Engineer: Which surface does this minibinder cover on its target, an 8-oxo-dGTP diphosphatase from Alphaproteobacteria?

The target sequence: MKTVVCVAIVNEDDEILLSQRPPKKHLSGLWEFPGGKVEMGETPENALIREVKEELNIDISQKCIAPLTFSEFDYGDFHLLLLLYICRKWEGNPQSMEKNWLKWVKPNMLRKYAMPPADDALIYSIQDLF

The 94-residue starting binder: PSDLERVAELVLEGLTPEQREAVIRAYESFSPDQKEELKAFVENNREDILGEAEEFGSMSLEDKVDFVGRLLLAVLGEEAIEAPREMREEMLAQ

Structure prediction before any mutation:
Amino acid sequence: MKTVVCVAIVNEDDEILLSQRPPKKHLSGLWEFPGGKVEMGETPENALIREVKEELNIDISQKCIAPLTFSEFDYGDFHLLLLLYICRKWEGNPQSMEKNWLKWVKPNMLRKYAMPPADDALIYSIQDLF
Amino acid sequence: PSDLERVAELVLEGLTPEQREAVIRAYESFSPDQKEELKAFVENNREDILGEAEEFGSMSLEDKVDFVGRLLLAVLGEEAIEAPREMREEMLAQ
């Protein structure tokens, strides 16, 4: 099992930040919520804080993130557990640190963006907050 | 010139006439609102997109198709997904 954390970063206009990884080959271009793998000896919340700093160069604190929901997906070789947090406050301005293109998206427009299955399953829970 | 106009220059310079037609056809299928959304998107990701576009001419054909496809998909709704796929197939057929 692989445990991954991600976050719905929400700005003052109620937009959600999506990240698009550069395509590797053919049809790649999926959008995802920022985040990454929880490493050995790391708590999920600390993994999220680390990944967000690495990817977006922003600082979030544990008191400003809250667990929202999770999704699962079976890739055959491993089972993915994707933990979604929400964050409405941070220090700094999000900027791409890993060459991922970024876009602020209204919650009702999230389904326009092709996402991995585990991320796609999170959309309804995010939309319910607005 | 806008950041989108600069990206367009770099992309079109790196394509054959037939490939240019495919890209232009896909872009012209956008509504005016979608075209403005693409312009804003390029501006908001200026450093990364322009940096990649400067290398466009040296990309493989597959990487060129992927770069243009990423841009078009950033603003296309579900109903418009076909245009980037058609563009990709036309470019690769050459």

Analyst: It covers the target's strand from Trp101 to Lys103, the nearby Gln20 and Trp31, and loops carrying Pro22, Pro23, Ser96 and Tyr113. The binder's third and fourth helices make most of the contacts. Structures and outcomes alike are computed rather than measured, with each effect coming from a comparison of predicted interfaces.

Engineer: What does the swap I49W do in the third helix?

Analyst: The modelled interface deteriorates sharply. The binder's Ile49 packs against the target's Trp101, and the mutant has no reliable pose. A second large indole probably cannot fit where that compact, branched side chain sits.

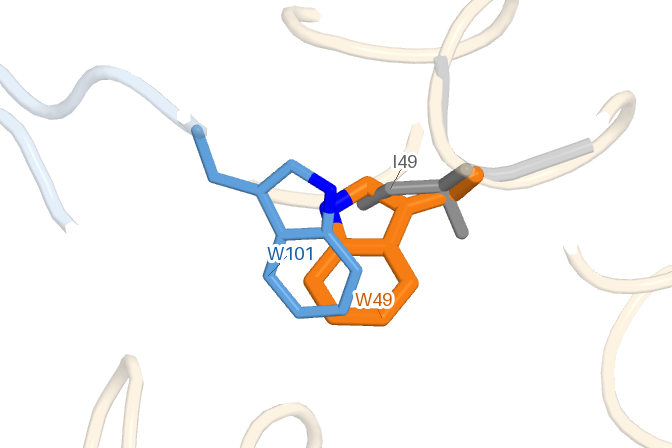
I49W overlaid on the earlier pose near Trp101, with the old side chain gray, the new one orange and target residues blue. These views use one predicted model apiece and draw its polar contacts as dashes; the text follows the consensus of the predictions, so the two can differ.

Engineer: And R70K + L71M, in the fourth helix?

Analyst: The predicted effect is negative. The binder's Arg70 hydrogen-bonds to the target's Gln20 and lies against Pro22, Pro23 and Trp101, while its neighbour Leu71 also touches Trp101. Lysine keeps the charge but lacks the flat guanidinium group, and methionine is more flexible than leucine. The mutant's placement is uncertain, and either swap could be responsible.

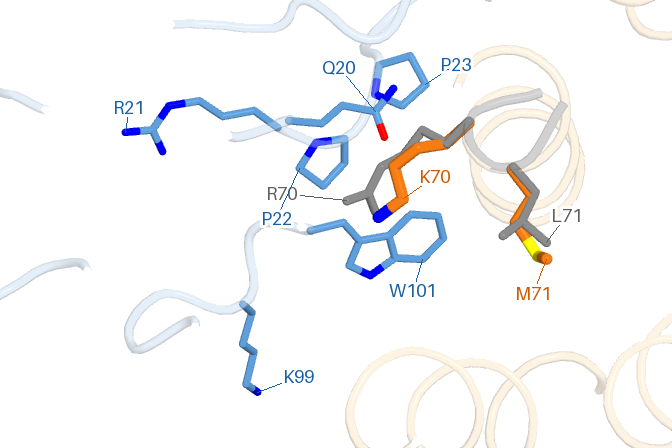
R70K + L71M with the target's Gln20, Pro22, Pro23 and Trp101.

Engineer: How does E37R + E62L fare?

Analyst: It is expected to hurt badly. The binder's Glu37 forms a salt bridge with the target's Lys103 and a hydrogen bond to Tyr113, whereas its Glu62 only grazes the target's Lys25 and His26. No dependable pose emerges. Placing arginine beside a lysine is the likelier problem, though the swaps come together.

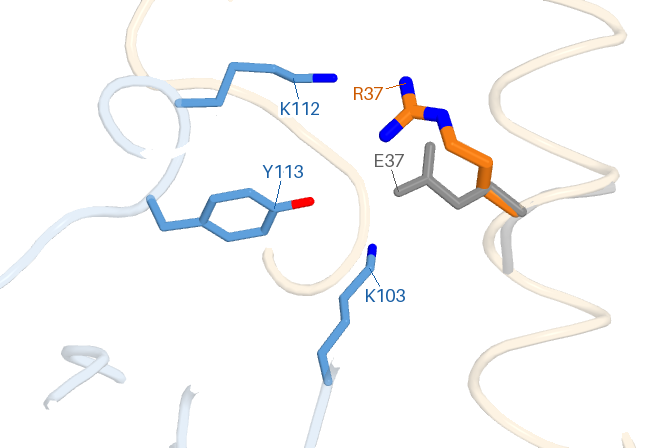
E37R overlaid on the earlier pose, near the target's Lys103, Lys112 and Tyr113.

Engineer: What about E37A alone?

Analyst: The modelled interface deteriorates, and the pose is uncertain. Alanine can provide neither the salt bridge to the target's Lys103 nor the hydrogen bond to Tyr113. Since it adds no bulk or opposing charge, the acidic side chain itself appears to be useful.

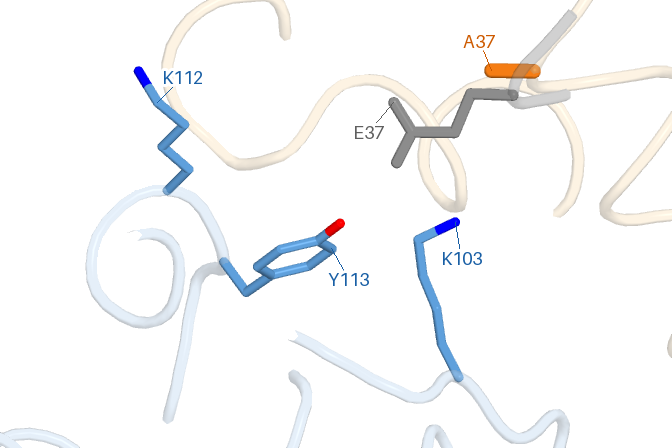
E37A beside the target's Lys103, Lys112 and Tyr113.

Engineer: What happens with A74S, late in the fourth helix?

Analyst: The prediction is essentially unchanged. Serine keeps the backbone hydrogen bond that alanine makes to the target's Lys103 and adds packing against Trp31. The binder's Arg70 also gains a backbone hydrogen bond with the target's Leu27. These additions bring no clear benefit, so the starting sequence remains the best design so far.

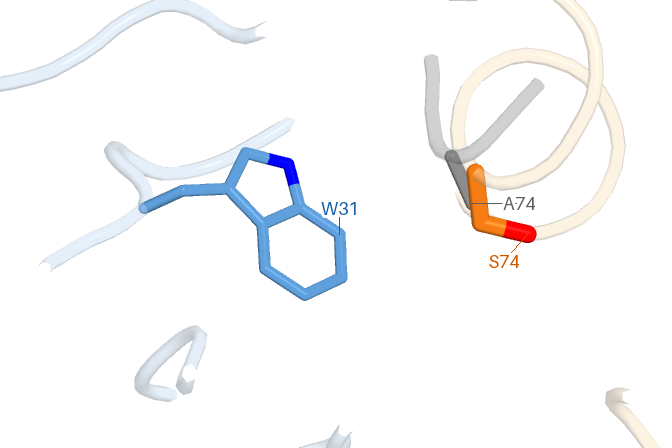
A74S next to the target's Trp31.

Engineer: And V75Y, in the loop that follows?

Analyst: That swap is expected to hurt. The binder's Val75 only brushes the target's Lys103, and with tyrosine the model cannot settle on a pose. The ring may be too large here, but such a light contact explains little.

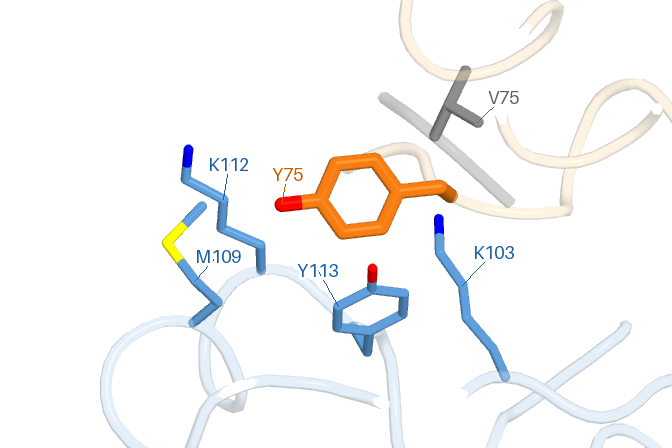
V75Y near the target's Lys103, Met109, Lys112 and Tyr113.

Engineer: What comes of E37R + I49F?

Analyst: The predicted effect is strongly negative, with no trustworthy arrangement of the complex. Arginine replaces the acid facing the target's Lys103, and phenylalanine replaces the isoleucine against Trp101. Charge repulsion and crowding are both plausible, and this mutant cannot separate them.

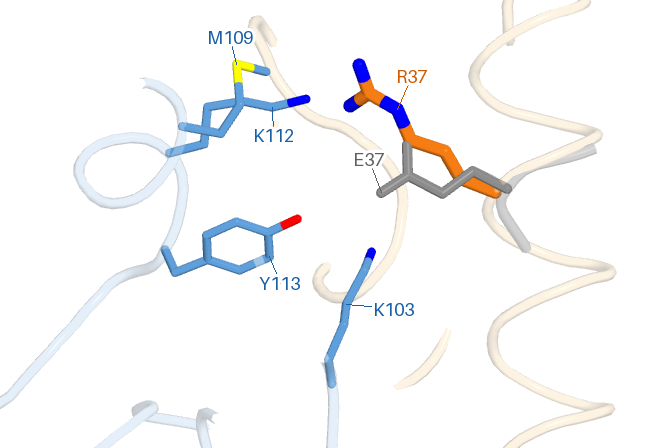
E37R overlaid on the earlier pose, with the target's Lys103, Met109, Lys112 and Tyr113.

Engineer: How about E62F + R70I?

Analyst: The modelled interface deteriorates greatly, leaving the binder's position unresolved. Isoleucine has neither arginine's reach nor its ability to hydrogen-bond to the target's Gln20 through the side chain. That seems more important than losing the faint contacts of the binder's Glu62, although the new phenylalanine could contribute.

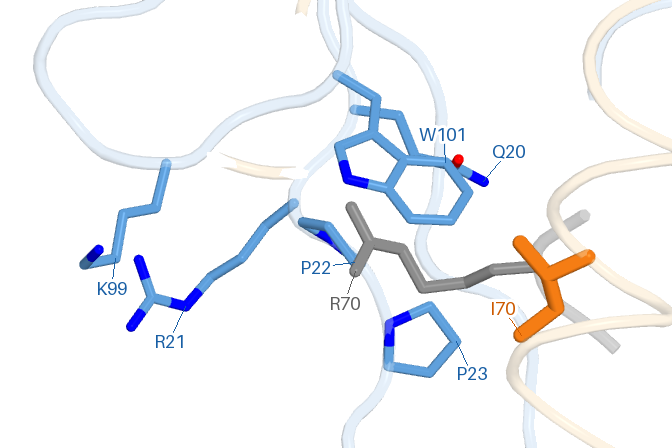
R70I among the target's Gln20, Pro22, Pro23 and Trp101.

Engineer: What is predicted for E37M + N45K?

Analyst: A large negative effect, and no clear pose. Methionine cannot form the salt bridge to the target's Lys103. The binder's Asn45 rests on the target's Trp101 and hydrogen-bonds to the backbone of Leu102, a geometry that a long, charged lysine is unlikely to reproduce. Either loss could matter.

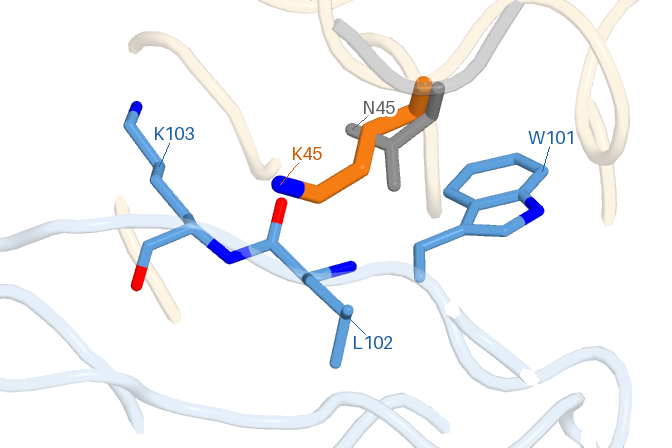
N45K overlaid on the earlier pose, beside the target's Trp101, Leu102 and Lys103.

Engineer: What does F41H do in the third helix?

Analyst: It is expected to hurt severely. The binder's Phe41 packs against the target's Trp31, Trp101 and Lys103, and the mutant cannot be placed reliably. Histidine is also aromatic, but it is smaller and more polar, so it probably suits this largely nonpolar patch poorly.

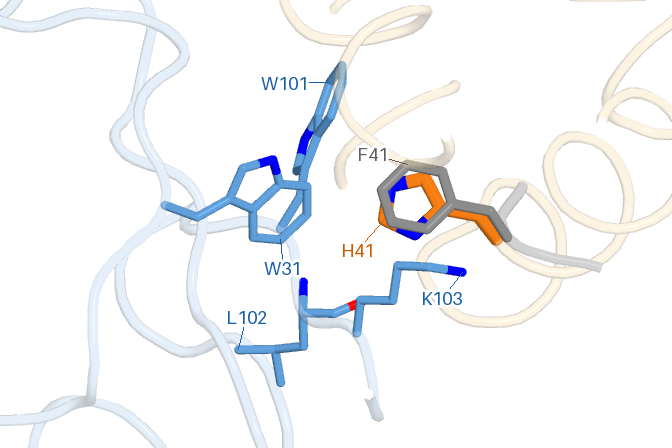
F41H with the target's Trp31, Trp101, Leu102 and Lys103.

Engineer: And R70F by itself?

Analyst: The modelled interface deteriorates steeply, with no convincing pose. Phenylalanine offers a flat surface for the target's prolines and Trp101, but its ring cannot replace arginine's hydrogen bond to Gln20. This single swap suggests that a nonpolar surface alone is insufficient there.

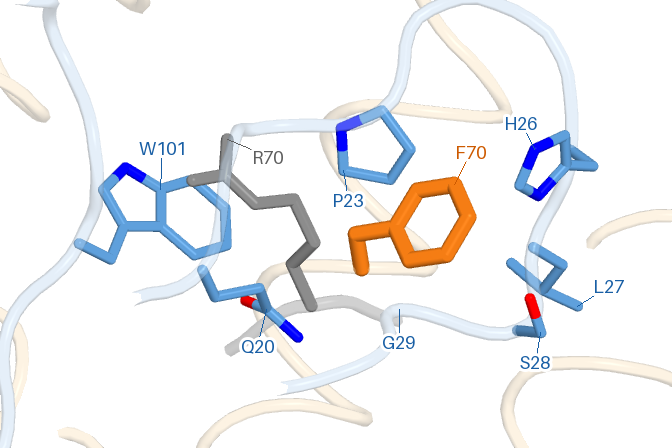
R70F near the target's Gln20, Pro23, Leu27 and Trp101.

Engineer: What about D48H + P84E, in the third and fifth helices?

Analyst: The predicted effect is positive, making this the best design so far. The binder's Asp48 hydrogen-bonds to the target's Ser96 and touches Lys99, whereas histidine bonds to the backbone of Ser96 and packs against that residue. The binder's Pro84 has no consistent contact, and glutamate there just skims the target's Ser28. Elsewhere, the binder's Leu76 gains packing on the target's Tyr113. Histidine may fit the loop better, or removing proline may ease the helix, but neither swap can be credited alone. Both carry forward.

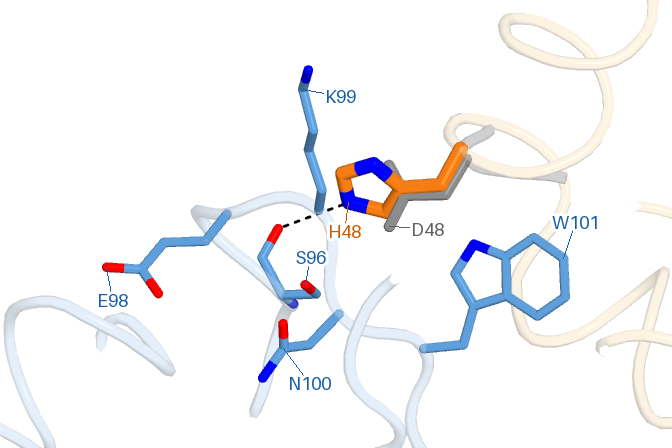
D48H beside the target's Ser96, Glu98 and Lys99.

Engineer: On that background, what does N45I do?

Analyst: The predicted effect is heavily negative, and the pose becomes unreliable. Isoleucine could in principle pack on the target's Trp101, but it has no amide to bond with the backbone of Leu102. Asparagine's value probably lies in doing both with a short side chain.

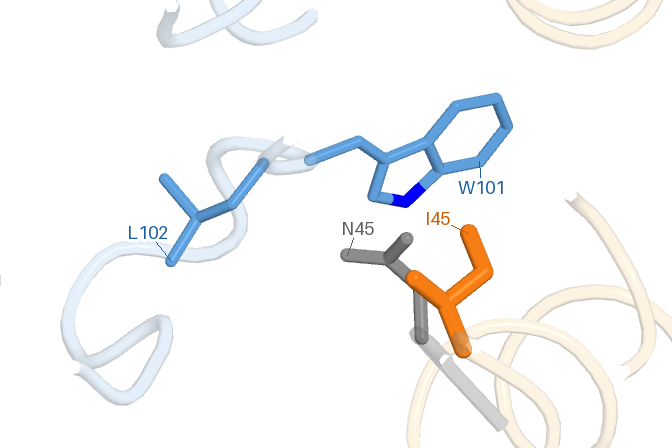
N45I next to the target's Trp101 and Leu102.

Engineer: How does R70Y compare?

Analyst: It is expected to hurt a great deal. In the best design so far, the binder's Arg70 hydrogen-bonds to the target's Gln20 and to the backbones of Gln20, Arg21 and Lys99, while packing on Pro22, Pro23 and Trp101. The mutant finds no definite placement. One hydroxyl on a rigid ring seems unable to replace the several donors of a guanidinium group.

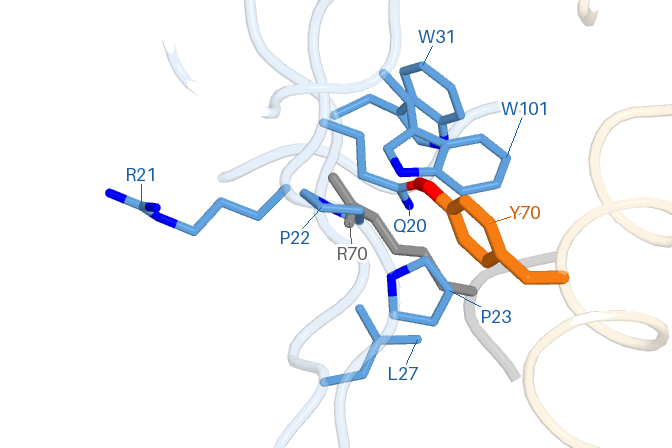
R70Y among the target's Gln20, Arg21, Pro22, Pro23 and Trp101.

Engineer: What happens with E37D?

Analyst: The modelled interface improves, and this mutant becomes the best design so far. Both glutamate and aspartate form the salt bridge to the target's Lys103, so the contacts do not explain the gain. The shorter acid may hold the same charge pair with less flexibility, which would be consistent with the poorer predictions whenever the acid is removed.

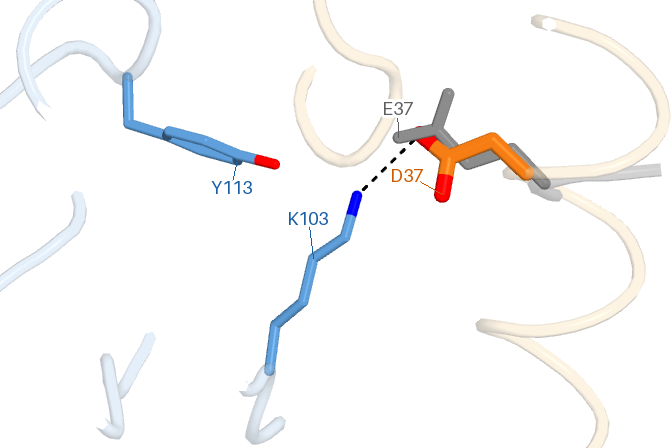
E37D with the target's Lys103 and Tyr113.

Engineer: With Asp37 in the binder, what about A74L?

Analyst: The modelled interface deteriorates drastically, and no firm pose remains. The binder's Ala74 hydrogen-bonds to the target's Lys103 through its backbone, which requires a close approach. Leucine probably takes up too much room, whereas the small serine is tolerated.

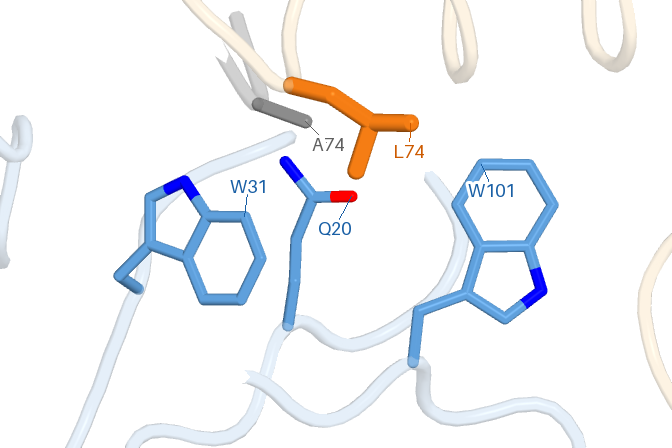
A74L near the target's Gln20, Trp31 and Trp101.

Engineer: And A74E at the same position?

Analyst: Its predicted effect is also strongly negative, with the binding geometry in doubt. Glutamate might seem a good partner for the target's Lys103, but the existing bond uses the binder's backbone. With both a nonpolar and an acidic replacement faring badly, size is the simplest shared explanation.

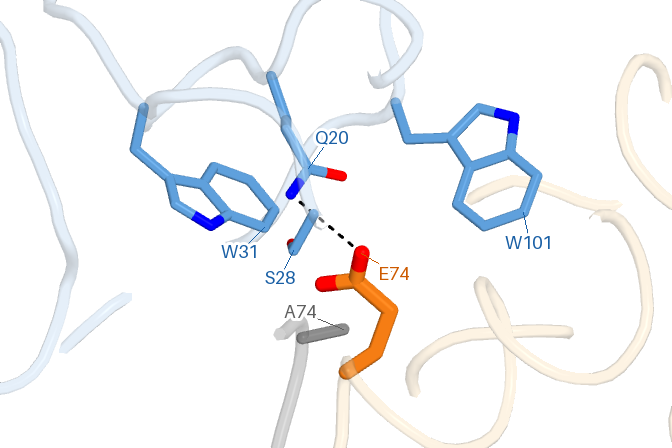
A74E near the target's Gln20, Ser28, Trp31 and Trp101.

Engineer: What does E52M + F67W do?

Analyst: The pair is expected to hurt substantially. The binder's Glu52 hydrogen-bonds to the target's Trp101 and packs against it, and the binder's Phe67 touches the same residue. Methionine gives up the carboxylate, while tryptophan adds bulk. The model offers no secure pose, so the loss cannot be assigned to either swap.

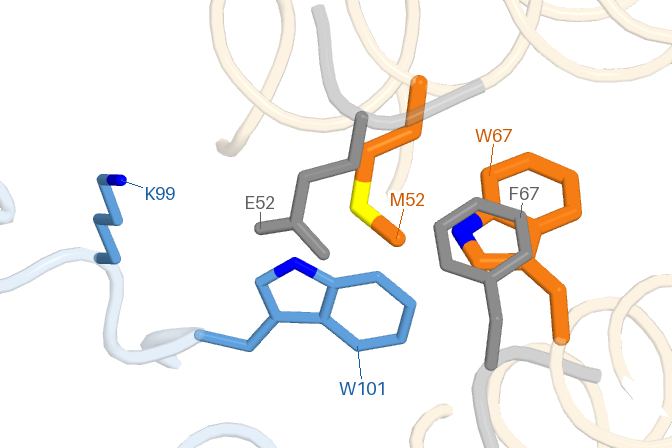
E52M + F67W beside the target's Lys99 and Trp101.

Engineer: What about L76S, in the loop after the fourth helix?

Analyst: It is expected to help, and it is kept. The binder's Leu76 packs against the target's Met109, Lys112 and Tyr113, while serine retains only the Tyr113 contact. However, the binder's Gly77 gains a backbone-to-backbone hydrogen bond with the target's Lys112, and the binder's Leu73 now packs on the target's Gly29. A smaller side chain may let this stretch settle closer to the target.

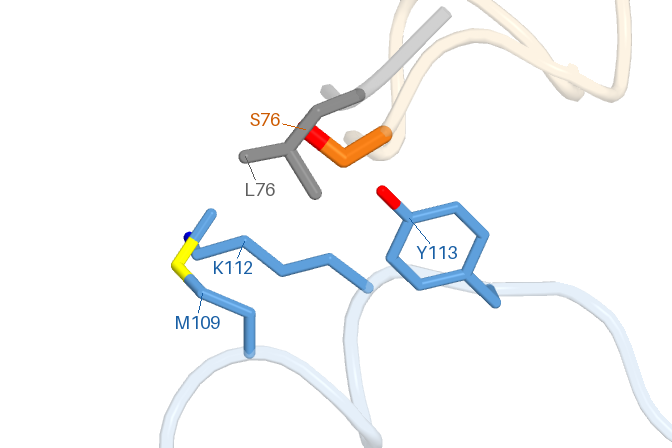
L76S with the target's Met109, Lys112 and Tyr113.

Engineer: Which design is best overall?

Analyst: The one carrying E37D + D48H + L76S + P84E. Its modelled interface is greatly improved over the start, and the pose is predicted with confidence.

Its sequence: PSDLERVAELVLEGLTPEQREAVIRAYESFSPDQKEDLKAFVENNREHILGEAEEFGSMSLEDKVDFVGRLLLAVSGEEAIEAEREMREEMLAQ

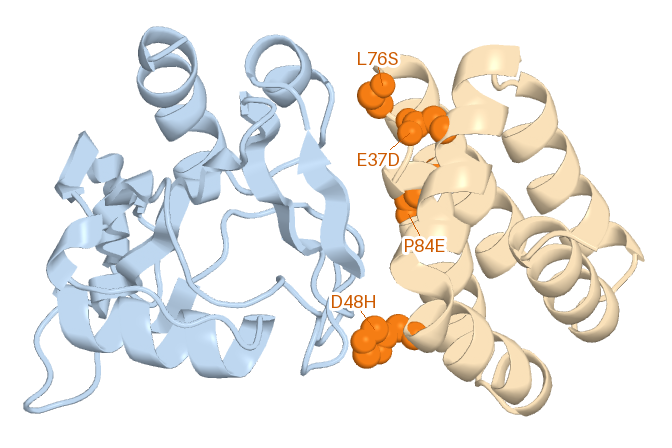
The final complex, with the target pale blue, the binder pale orange and the side chains that differ from the start as orange spheres.

Engineer: So what does this target want from a binder?

Analyst: The predictions favor a close fit around the target's Trp101, which the binder surrounds with Phe41, Asn45, Ile49, Glu52, Phe67, Arg70 and Leu71. Single swaps support a nonpolar ring at 41, a compact hydrophobic side chain at 49, a short amide at 45 for the target's Leu102 backbone, and arginine at 70 for the target's Gln20 and neighbouring backbone. The evidence for 52, 67 and 71 comes only from paired swaps.

Around that core, they favor an acid at binder position 37, preferably aspartate, facing the target's Lys103. Position 74 suits alanine or serine, and serine is preferred to leucine at 76, apparently leaving room for backbone contacts. His48 and Glu84 are favored as a pair. The changes to avoid are added bulk at 49, 74 or 75, a polar ring at 41, loss of the acid at 37, and hydrophobic or aromatic replacements for the hydrogen-bonding side chains at 45 and 70.